# Recognizing a helix and a strand with a nanobody

The site on this target, a bacterial polymerase nucleotidyl transferase domain-containing protein, poses a problem of mixed chemistry. A helix and the C-terminal strand present hydrophobic side chains among charged ones, so a binder must cover the greasy surface without stranding the charges away from water. Every verdict on binding here, like every structure, comes from computation and not from experiment.

Target sequence: MDIEIYLKEAVRRIIEKFNPEKIILFGSYAYGQPTADSDMDLMVIMNTEEKPHKRAVPLRKALKGIGIPKDIIVKTPEEFDRFKNIVGTVIYPAAHKGKVLYERR

Starting nanobody: QLQLQESGPGLVKPSETLSLTCTVSGGSIRSGRYAWGWIRQPPGKGLEWIGDILDTGFAFYNPSLENRVTISVDTSKNQFSLKLSSVTAADTAVYYCARVPTLSIGKGKADVRGQGTLVTVSS

Predicted complex (target, then binder):
């Protein structure tokens, strides 16, 4: 289970360095048919002051050295709550079909 | 006054599966600020981290045991469990369940620990 080793390390680093509210696995590894070229798709819900296109930069830096393609999407709790029931957003499938790996309550 | 209590058979035959349950009282397993862990202490040796599990069911395991260990959580019963397959005499130890702050996942540390239960692997 090669992805599980990478996923466990990624989740551990994200919790440690960013104290997120939630981490969700989505995409083909959560509800699709992953191939060798598939990304490990993670949605990280956390407070941030960064502009949307810059939010994932520090997370990708923290995950350097994990040897699997990764797609990291960062949303604020407010964005997640607002869009989780809106079909057509990236948040909708993550919220309804994703696997919640971590949730701070 | 959160309390953790281990339960399960104290004697397991070689090659079988060791199975323990930890019951959490005085607090909820779904707090979100903690993981729930297992550690053990073989006779005359130090503590060995087995694994930690989040209330979502996502688990972190000691690499040396990962092929044989499964930790599960049942939030409706406020319990989590350990299964260790293919045991040998080397798995004889006092087993403790633990509450682990999320910043301490994987480090073998606990802020609340059960009393421990001895499990002996013997024919």
């Amino acid at each position: 289970m090669d992805i599980e080793i990478y996923l466990k390390e990624a989740v551990r680093r994200i919790i440690e360095k960013f104290n997120p509210e939630k981490i969700i696995l989505f995409g083909s590894y959560a509800y699709g048919q992953p191939t060798a070229d598939s990304d490990m798709d993670l949605m990280v819900i956390m407070n941030t002051e960064e502009k949307p296109h810059k939010r994932a930069v520090p997370l990708r830096k923290a995950l350097k050295g994990i040897g699997i393609p990764k797609d990291i999407i960062v949303k604020t709790p407010e964005e997640f709550d607002r869009f989780k029931n809106i079909v057509g957003t990236v948040i909708y499938p993550a919220a309804h079909k994703g696997k919640v790996l971590y949730e701070r309550r | 006054q959160l309390q953790l209590q281990e339960s399960g058979p104290g004697l397991v035959k070689p090659s079988e599966t060791l199975s323990l349950t930890c019951t959490v009282s005085g607090g909820s397993i779904r707090s979100g600020r903690y993981a729930w862990g297992w550690i053990r202490q073989p006779p005359g040796k130090g503590l060995e981290w087995i694994g930690d599990i989040l209330d979502t069911g996502f688990a972190f395991y000691n690499p040396s045991l990962e092929n044989r260990v499964t930790i599960s959580v049942d939030t409706s019963k406020n319990q989590f469990s350990l299964k260790l397959s293919s045991v040998t005499a080397a798995d004889t130890a006092v087993y403790y369940c633990a509450r682990v702050p999320t910043l301490s996942i994987g480090k073998g540390k606990a802020d609340v620990r059960g009393q421990g239960t001895l499990v002996t692997v013997s024919s």

Numbering is sequential along each chain and follows no antibody scheme. Each step makes one or more swaps in the incumbent, the best binder so far.

## CDR2 across the helix and strand

Step 1 is F58I/A59Y. Binder F58 rests against target L7, K8, V11 and L101, while binder A59 grazes target K8. If the binder takes on these swaps, its engagement will likely be greatly impaired. No reliable bound structure emerges. Isoleucine may cover less of the patch than the ring does, or tyrosine may crowd it.

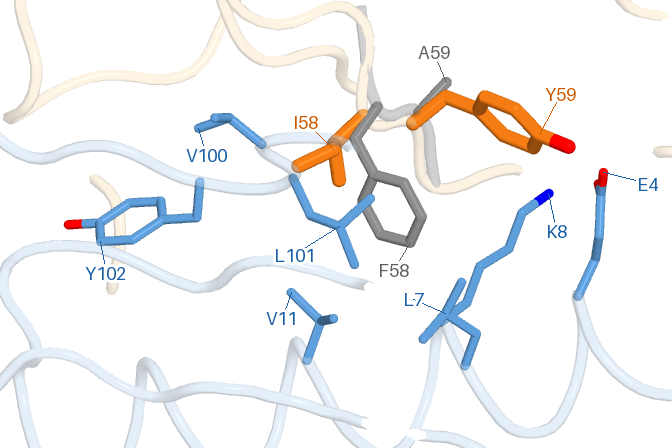
F58I/A59Y is laid onto the earlier pose near target L7, K8, V11 and L101, with old side chains gray, new ones orange and target residues blue. Throughout, dashed lines are the polar contacts of just the one model drawn; the discussion ignores those that don't recur across predictions.

Step 2, L54M/T56I/T102V, changes binder residues that all touch target Y102. Binder T56 also meets target V100 and L101, hydrogen-bonding to the latter's backbone. Our model suggests that the combination severely hinders recognition, leaving the binder's placement uncertain. Isoleucine lacks the hydroxyl for that bond, one possible cause among several.

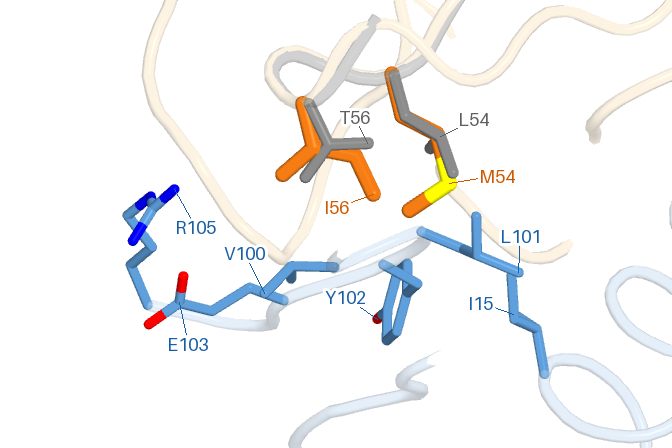
T56I and L54M are overlaid on the earlier pose beside target V100, L101 and Y102.

## CDR1 and CDR3 on either side

Step 3 is S31T/S104N. Binder S31 brushes target R105, and binder S104 has no lasting contact. The pair boosts predicted affinity and enters the incumbent. Binder T31 now forms a backbone-to-backbone hydrogen bond with target R105, binder N104 still has no steady partner, and binder T102 eases away from target Y102. Threonine's branch may settle CDR1 against the target's tail, although neither swap is isolated.

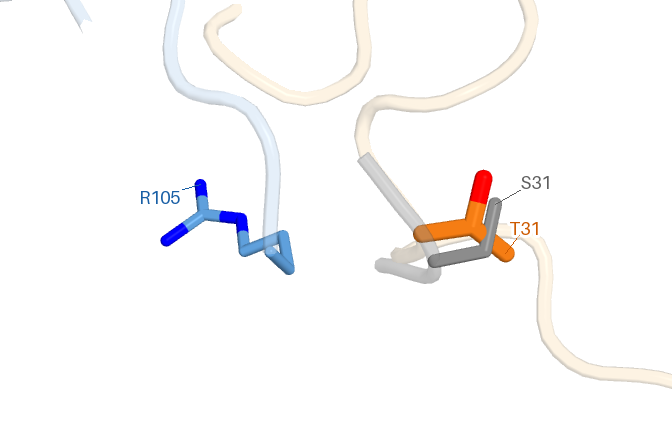
S31T is shown beside target R105.

Step 4 is G32A/L103I. The backbone of binder G32 hydrogen-bonds to target Y102, and binder L103 lies against target E16. Relative to the incumbent, the pair is likely very detrimental to binding. No dependable complex is found. A methyl group may not fit where glycine sits, but the isoleucine could also contribute.

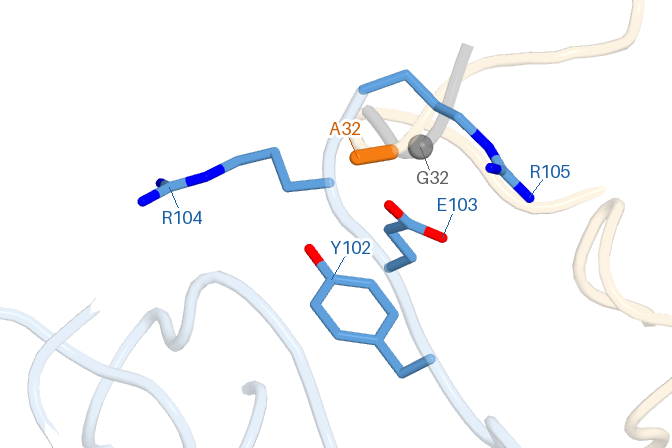
G32A is placed on the earlier pose near target Y102 through R105.

Step 5 is T31S/T102I. Binder T31 holds the backbone bond to target R105, while binder T102 skims target I15 and Y102. With these swaps, engagement will likely be much impaired, and the binder finds no settled position. Serine at 31 is compatible with the starting complex, so suspicion falls partly on the bulky, branched isoleucine.

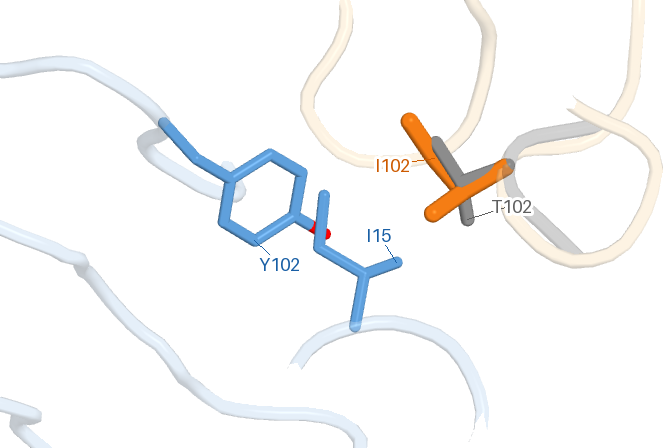
T102I is overlaid on the earlier pose beside target I15 and Y102.

Step 6, I105R, replaces a binder side chain in light contact with target R12 and I15. Our model suggests that it strongly hinders recognition. No trustworthy pose remains, plausibly because a long cation now faces an arginine and a hydrocarbon.

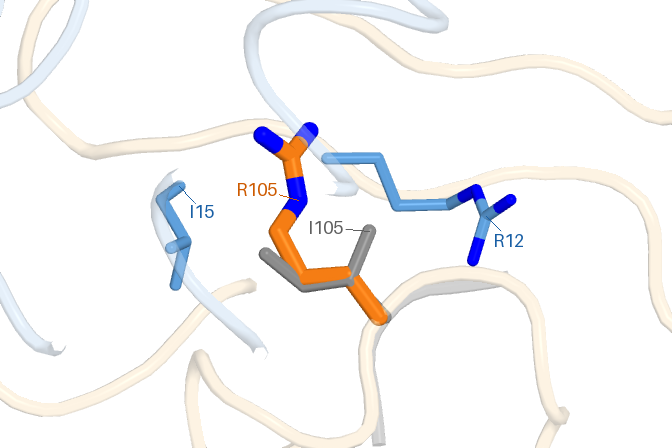
I105R is laid onto the earlier pose near target R12 and I15.

Step 7, G32S, alters only the binder glycine whose backbone bonds to target Y102. The swap badly compromises predicted affinity, and the new contacts are uncertain. As alanine also appears in a losing variant, the loop probably needs glycine's small size or its unusual backbone angles.

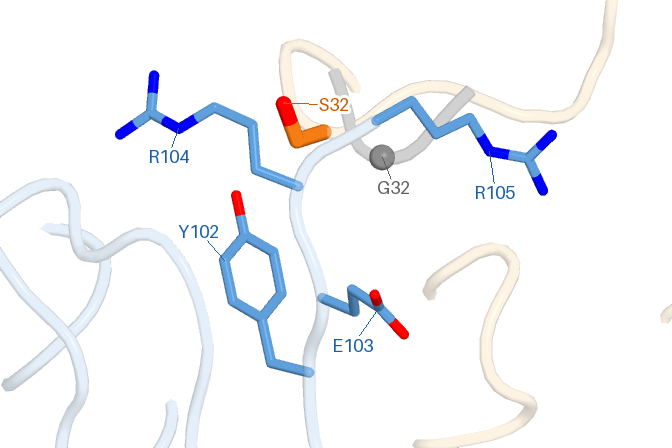
G32S is shown with target Y102 through R105.

## The target's strand and basic tail

Step 8, L54F, enlarges a binder residue that leans on target Y102. It is likely highly detrimental to binding, and no clear docking survives. Both side chains are hydrophobic, so the trouble probably lies in the ring's size and flat shape.

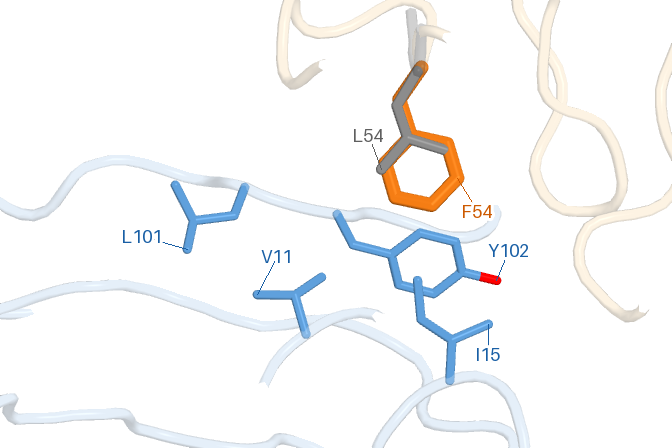
L54F is placed on the earlier pose among target V11, I15, L101 and Y102.

Step 9 is T31I/L54D/D55I. Binder T31 bonds to the backbone of target R105, binder D55 forms a salt bridge with that arginine, and binder L54 touches target Y102. If the binder adopts all three, engagement will likely be severely impaired. The complex is unresolved. Burying a carboxylate and removing an ion pair are both plausible costs.

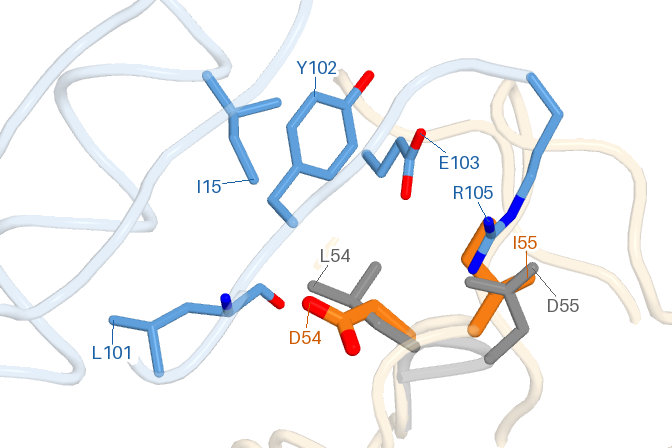
L54D and D55I are overlaid on the earlier pose near target Y102 and R105.

Step 10, T31S/L54F, again changes binder residues that meet target R105 and Y102, respectively. Our model suggests that the pair greatly hinders recognition, with no convincing bound arrangement. L54F alone has the same result, and serine evidently offers no rescue.

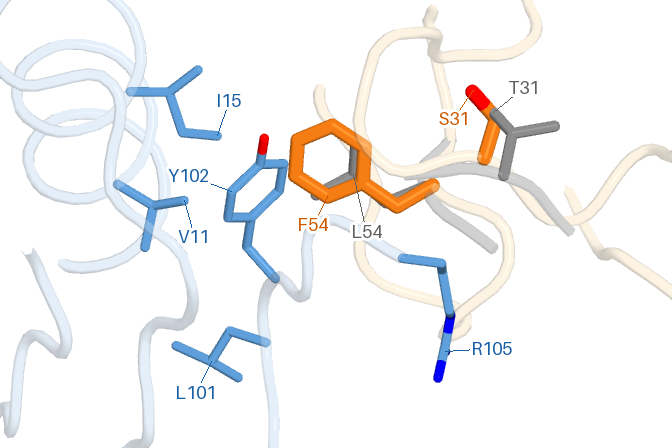
L54F and T31S are laid onto the earlier pose near target I15, Y102 and R105.

Step 11 is T31R/T56S/I105R. Binder T31 and T56 bond to the target backbone at R105 and L101, respectively, and binder I105 grazes the helix. The swaps sharply reduce computed affinity and leave no reliable pose. I105R could account for this by itself, so little is learned about the other two.

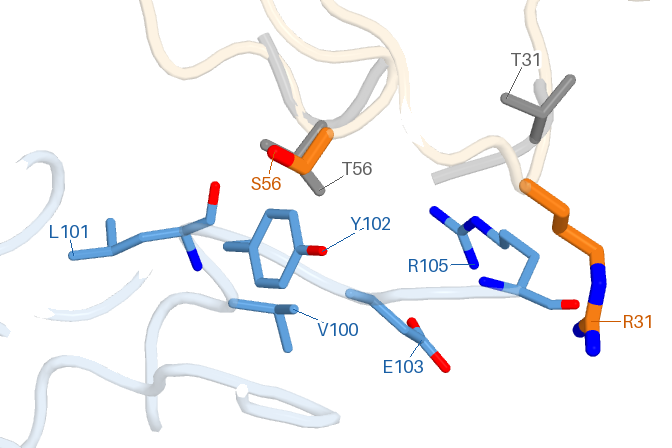
T56S and T31R are placed on the earlier pose near target L101, Y102 and R105.

Step 12, R30D, reverses the charge of a binder arginine that presses against target R105, cation beside cation. The swap is likely beneficial for binding and is carried forward. Binder D30 hydrogen-bonds to target R105 through its own backbone. No salt bridge appears between them, which suggests that relief of repulsion is the main gain.

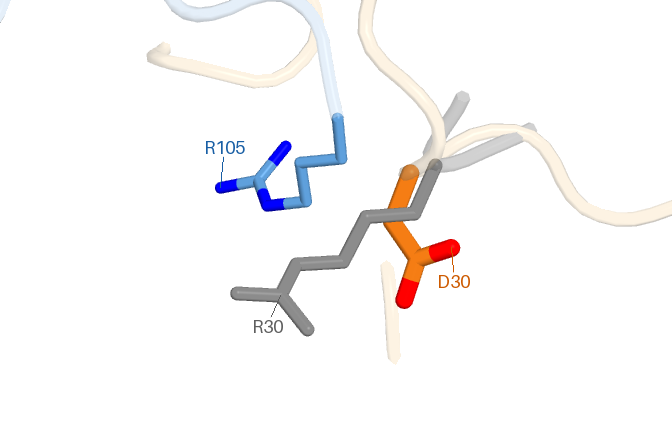
R30D is shown next to target R105.

Step 13 is R33Q/T56W. Binder R33 lies against target R104 despite their like charges and bonds to the backbone of target R105, while binder T56 sits on the strand. With this pair, engagement will likely be greatly impaired. The binder cannot be placed with confidence. Tryptophan may be too large, and glutamine may forfeit the arginine's contacts.

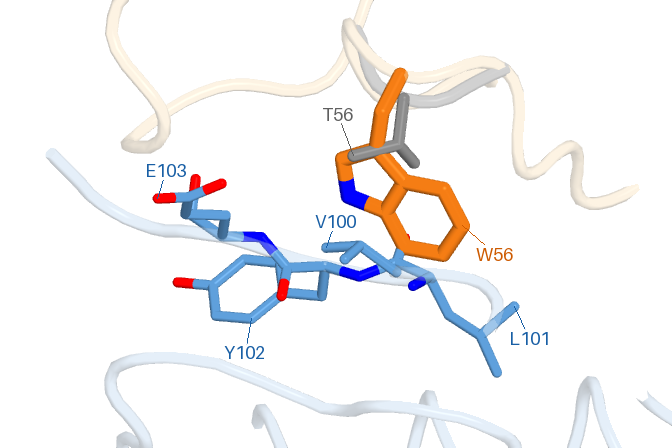
T56W is overlaid on the earlier pose along target V100 through E103.

Step 14 is L54I/Y61F. Binder L54 contacts target Y102, and binder Y61 only just reaches target K8. Our model suggests that these swaps strongly hinder recognition, and the pose is doubtful. Moving the branch at position 54 may spoil a close fit, though the lost tyrosine hydroxyl cannot be excluded.

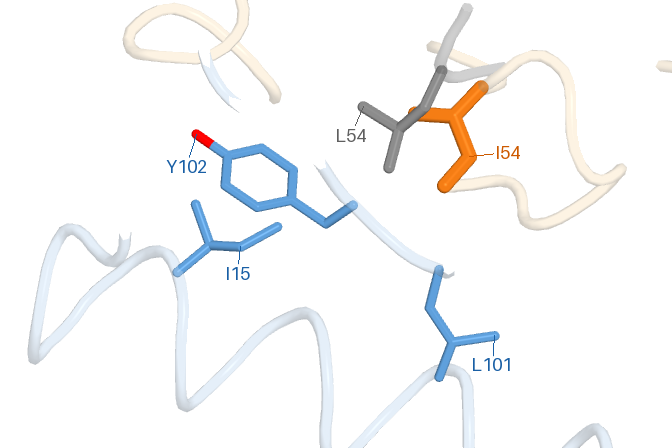
L54I is shown with target I15, L101 and Y102.

## The helix face and its neighbors

Step 15 is T102L/L103K/K107R. Binder T102 lightly touches target I15 and Y102, while binder L103 rests on target E16 and binder K107 pairs with its charge. The swaps boost predicted affinity, and all three join the incumbent.

Binder L102 now nestles against target I15 and Y102. Binder K103 merely brushes target E16, and binder R107 keeps the salt bridge, though close to the positive target R12. Elsewhere, binder I105 settles onto target R12, and binder T56 loses its packing with target V100. Leucine's longer hydrophobic reach is a reasonable explanation, but the credit belongs to the set.

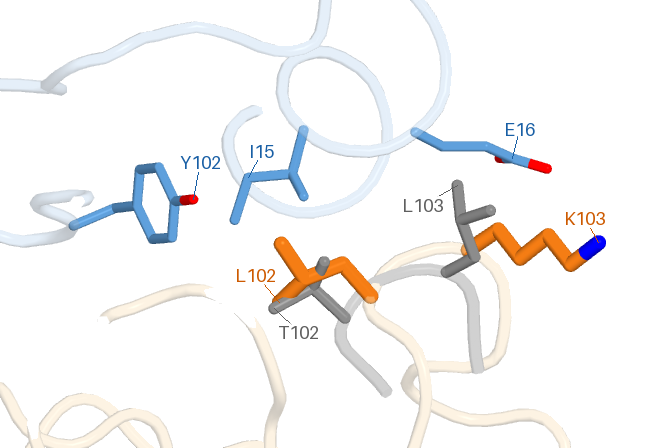
T102L and L103K are shown with target I15, E16 and Y102.

Step 16 is A35T/F60I/R107S. Binder A35 has no steady contact, binder F60 lies across target K8 and R12, and binder R107 pairs with target E16. The combination is likely very detrimental to binding, yielding no dependable structure. Losing both an aromatic cover and a salt bridge may release the helix.

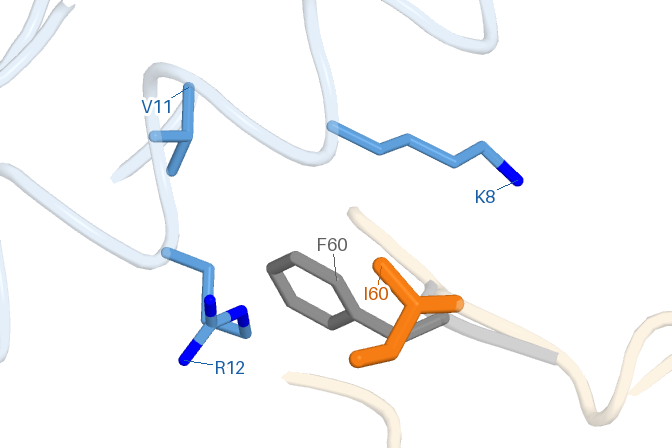
F60I is laid onto the earlier pose near target K8, V11 and R12.

Step 17, D30N, neutralizes the binder residue whose backbone bonds to target R105. If the binder takes it on, engagement will likely be roughly preserved, and the incumbent keeps D30. Asparagine makes only glancing contact with target R105. This supports the inference that removing arginine matters more than supplying a negative charge.

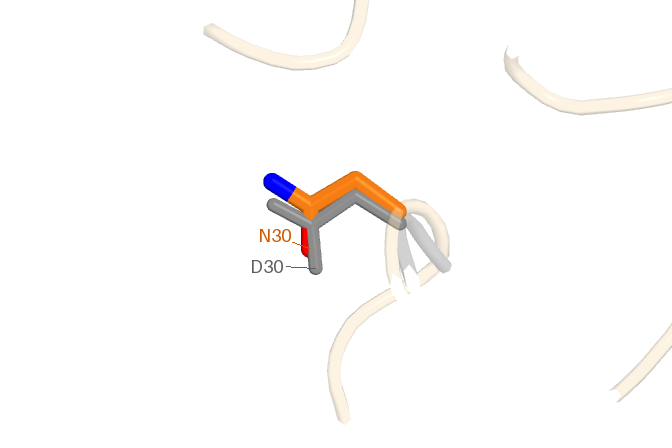
D30N is shown with no target residue near enough to draw.

Step 18 is I105V/R107K. Binder I105 lies against target R12 and I15, and binder R107 bridges to target E16. Our model suggests that the pair hinders recognition, so it is not kept. Lysine retains the bridge, still near target R12, and binder framework residue E66 gains one with target K8. Valine, however, loses target I15 and only grazes target R12, making reduced packing the likelier cause.

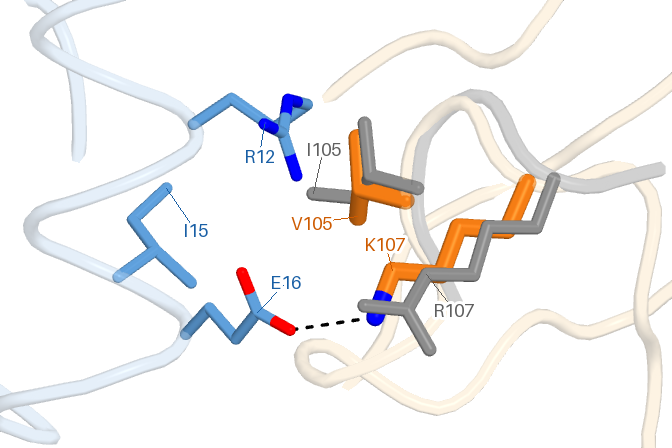
R107K and I105V are shown with target R12, I15 and E16.

Step 19 is T56W alone. Binder T56 touches target L101 and Y102 and bonds to the former's backbone. The swap severely compromises predicted affinity, and no credible pose results. An indole probably neither fits this space nor replaces the hydroxyl's bond, which would also suffice to explain step 13.

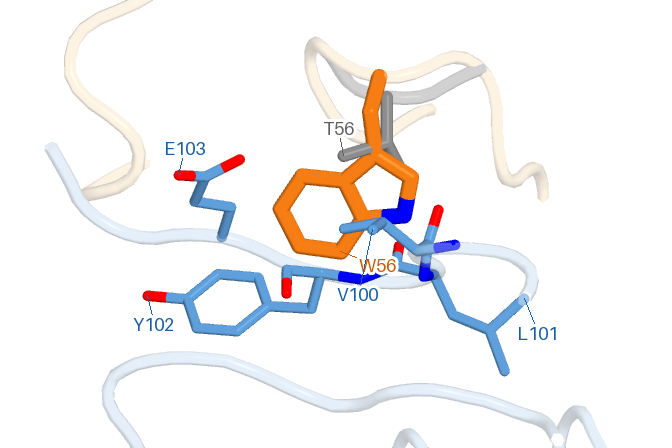
T56W is placed on the earlier pose beside target V100 through E103.

## The whole interface

The best design is the incumbent from step 15, carrying R30D/S31T/T102L/L103K/S104N/K107R. It is predicted to bind far better than the start, with a confidently modelled interface.

Final nanobody: QLQLQESGPGLVKPSETLSLTCTVSGGSIDTGRYAWGWIRQPPGKGLEWIGDILDTGFAFYNPSLENRVTISVDTSKNQFSLKLSSVTAADTAVYYCARVPLKNIGRGKADVRGQGTLVTVSS

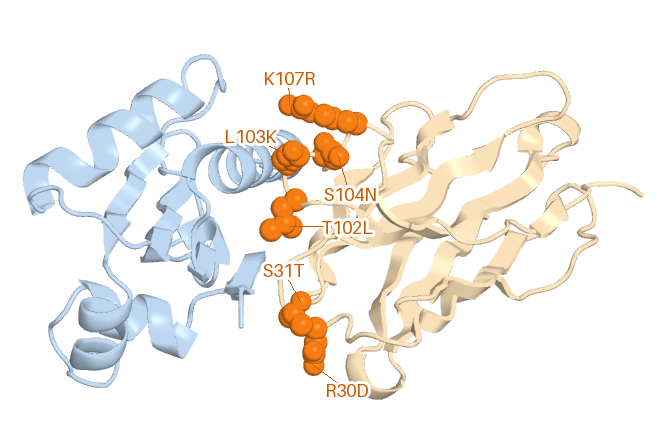
The final complex has the target in pale blue and the binder in pale orange, with side chains that differ from the start as orange spheres.

Along the target's strand and tail, the predictions favor close fit and hydrogen bonds involving the backbone. On the binder, that means glycine at 32, leucine at 54 against target Y102, and a small hydroxyl-bearing threonine at 56 against target L101. Binder T31 and R33 also meet this region, although their evidence comes from combined swaps. Binder position 30, near target R105, does better with aspartate or asparagine than with arginine.

Over the helix, the favored binder keeps aromatic rings at 58 and 60, places aliphatic L102 and I105 around target I15, and offers a cation at 107 to target E16. The predictions argue against arginine at binder positions 30 and 105, a side chain at 32, and aromatic bulk at 54 or 56.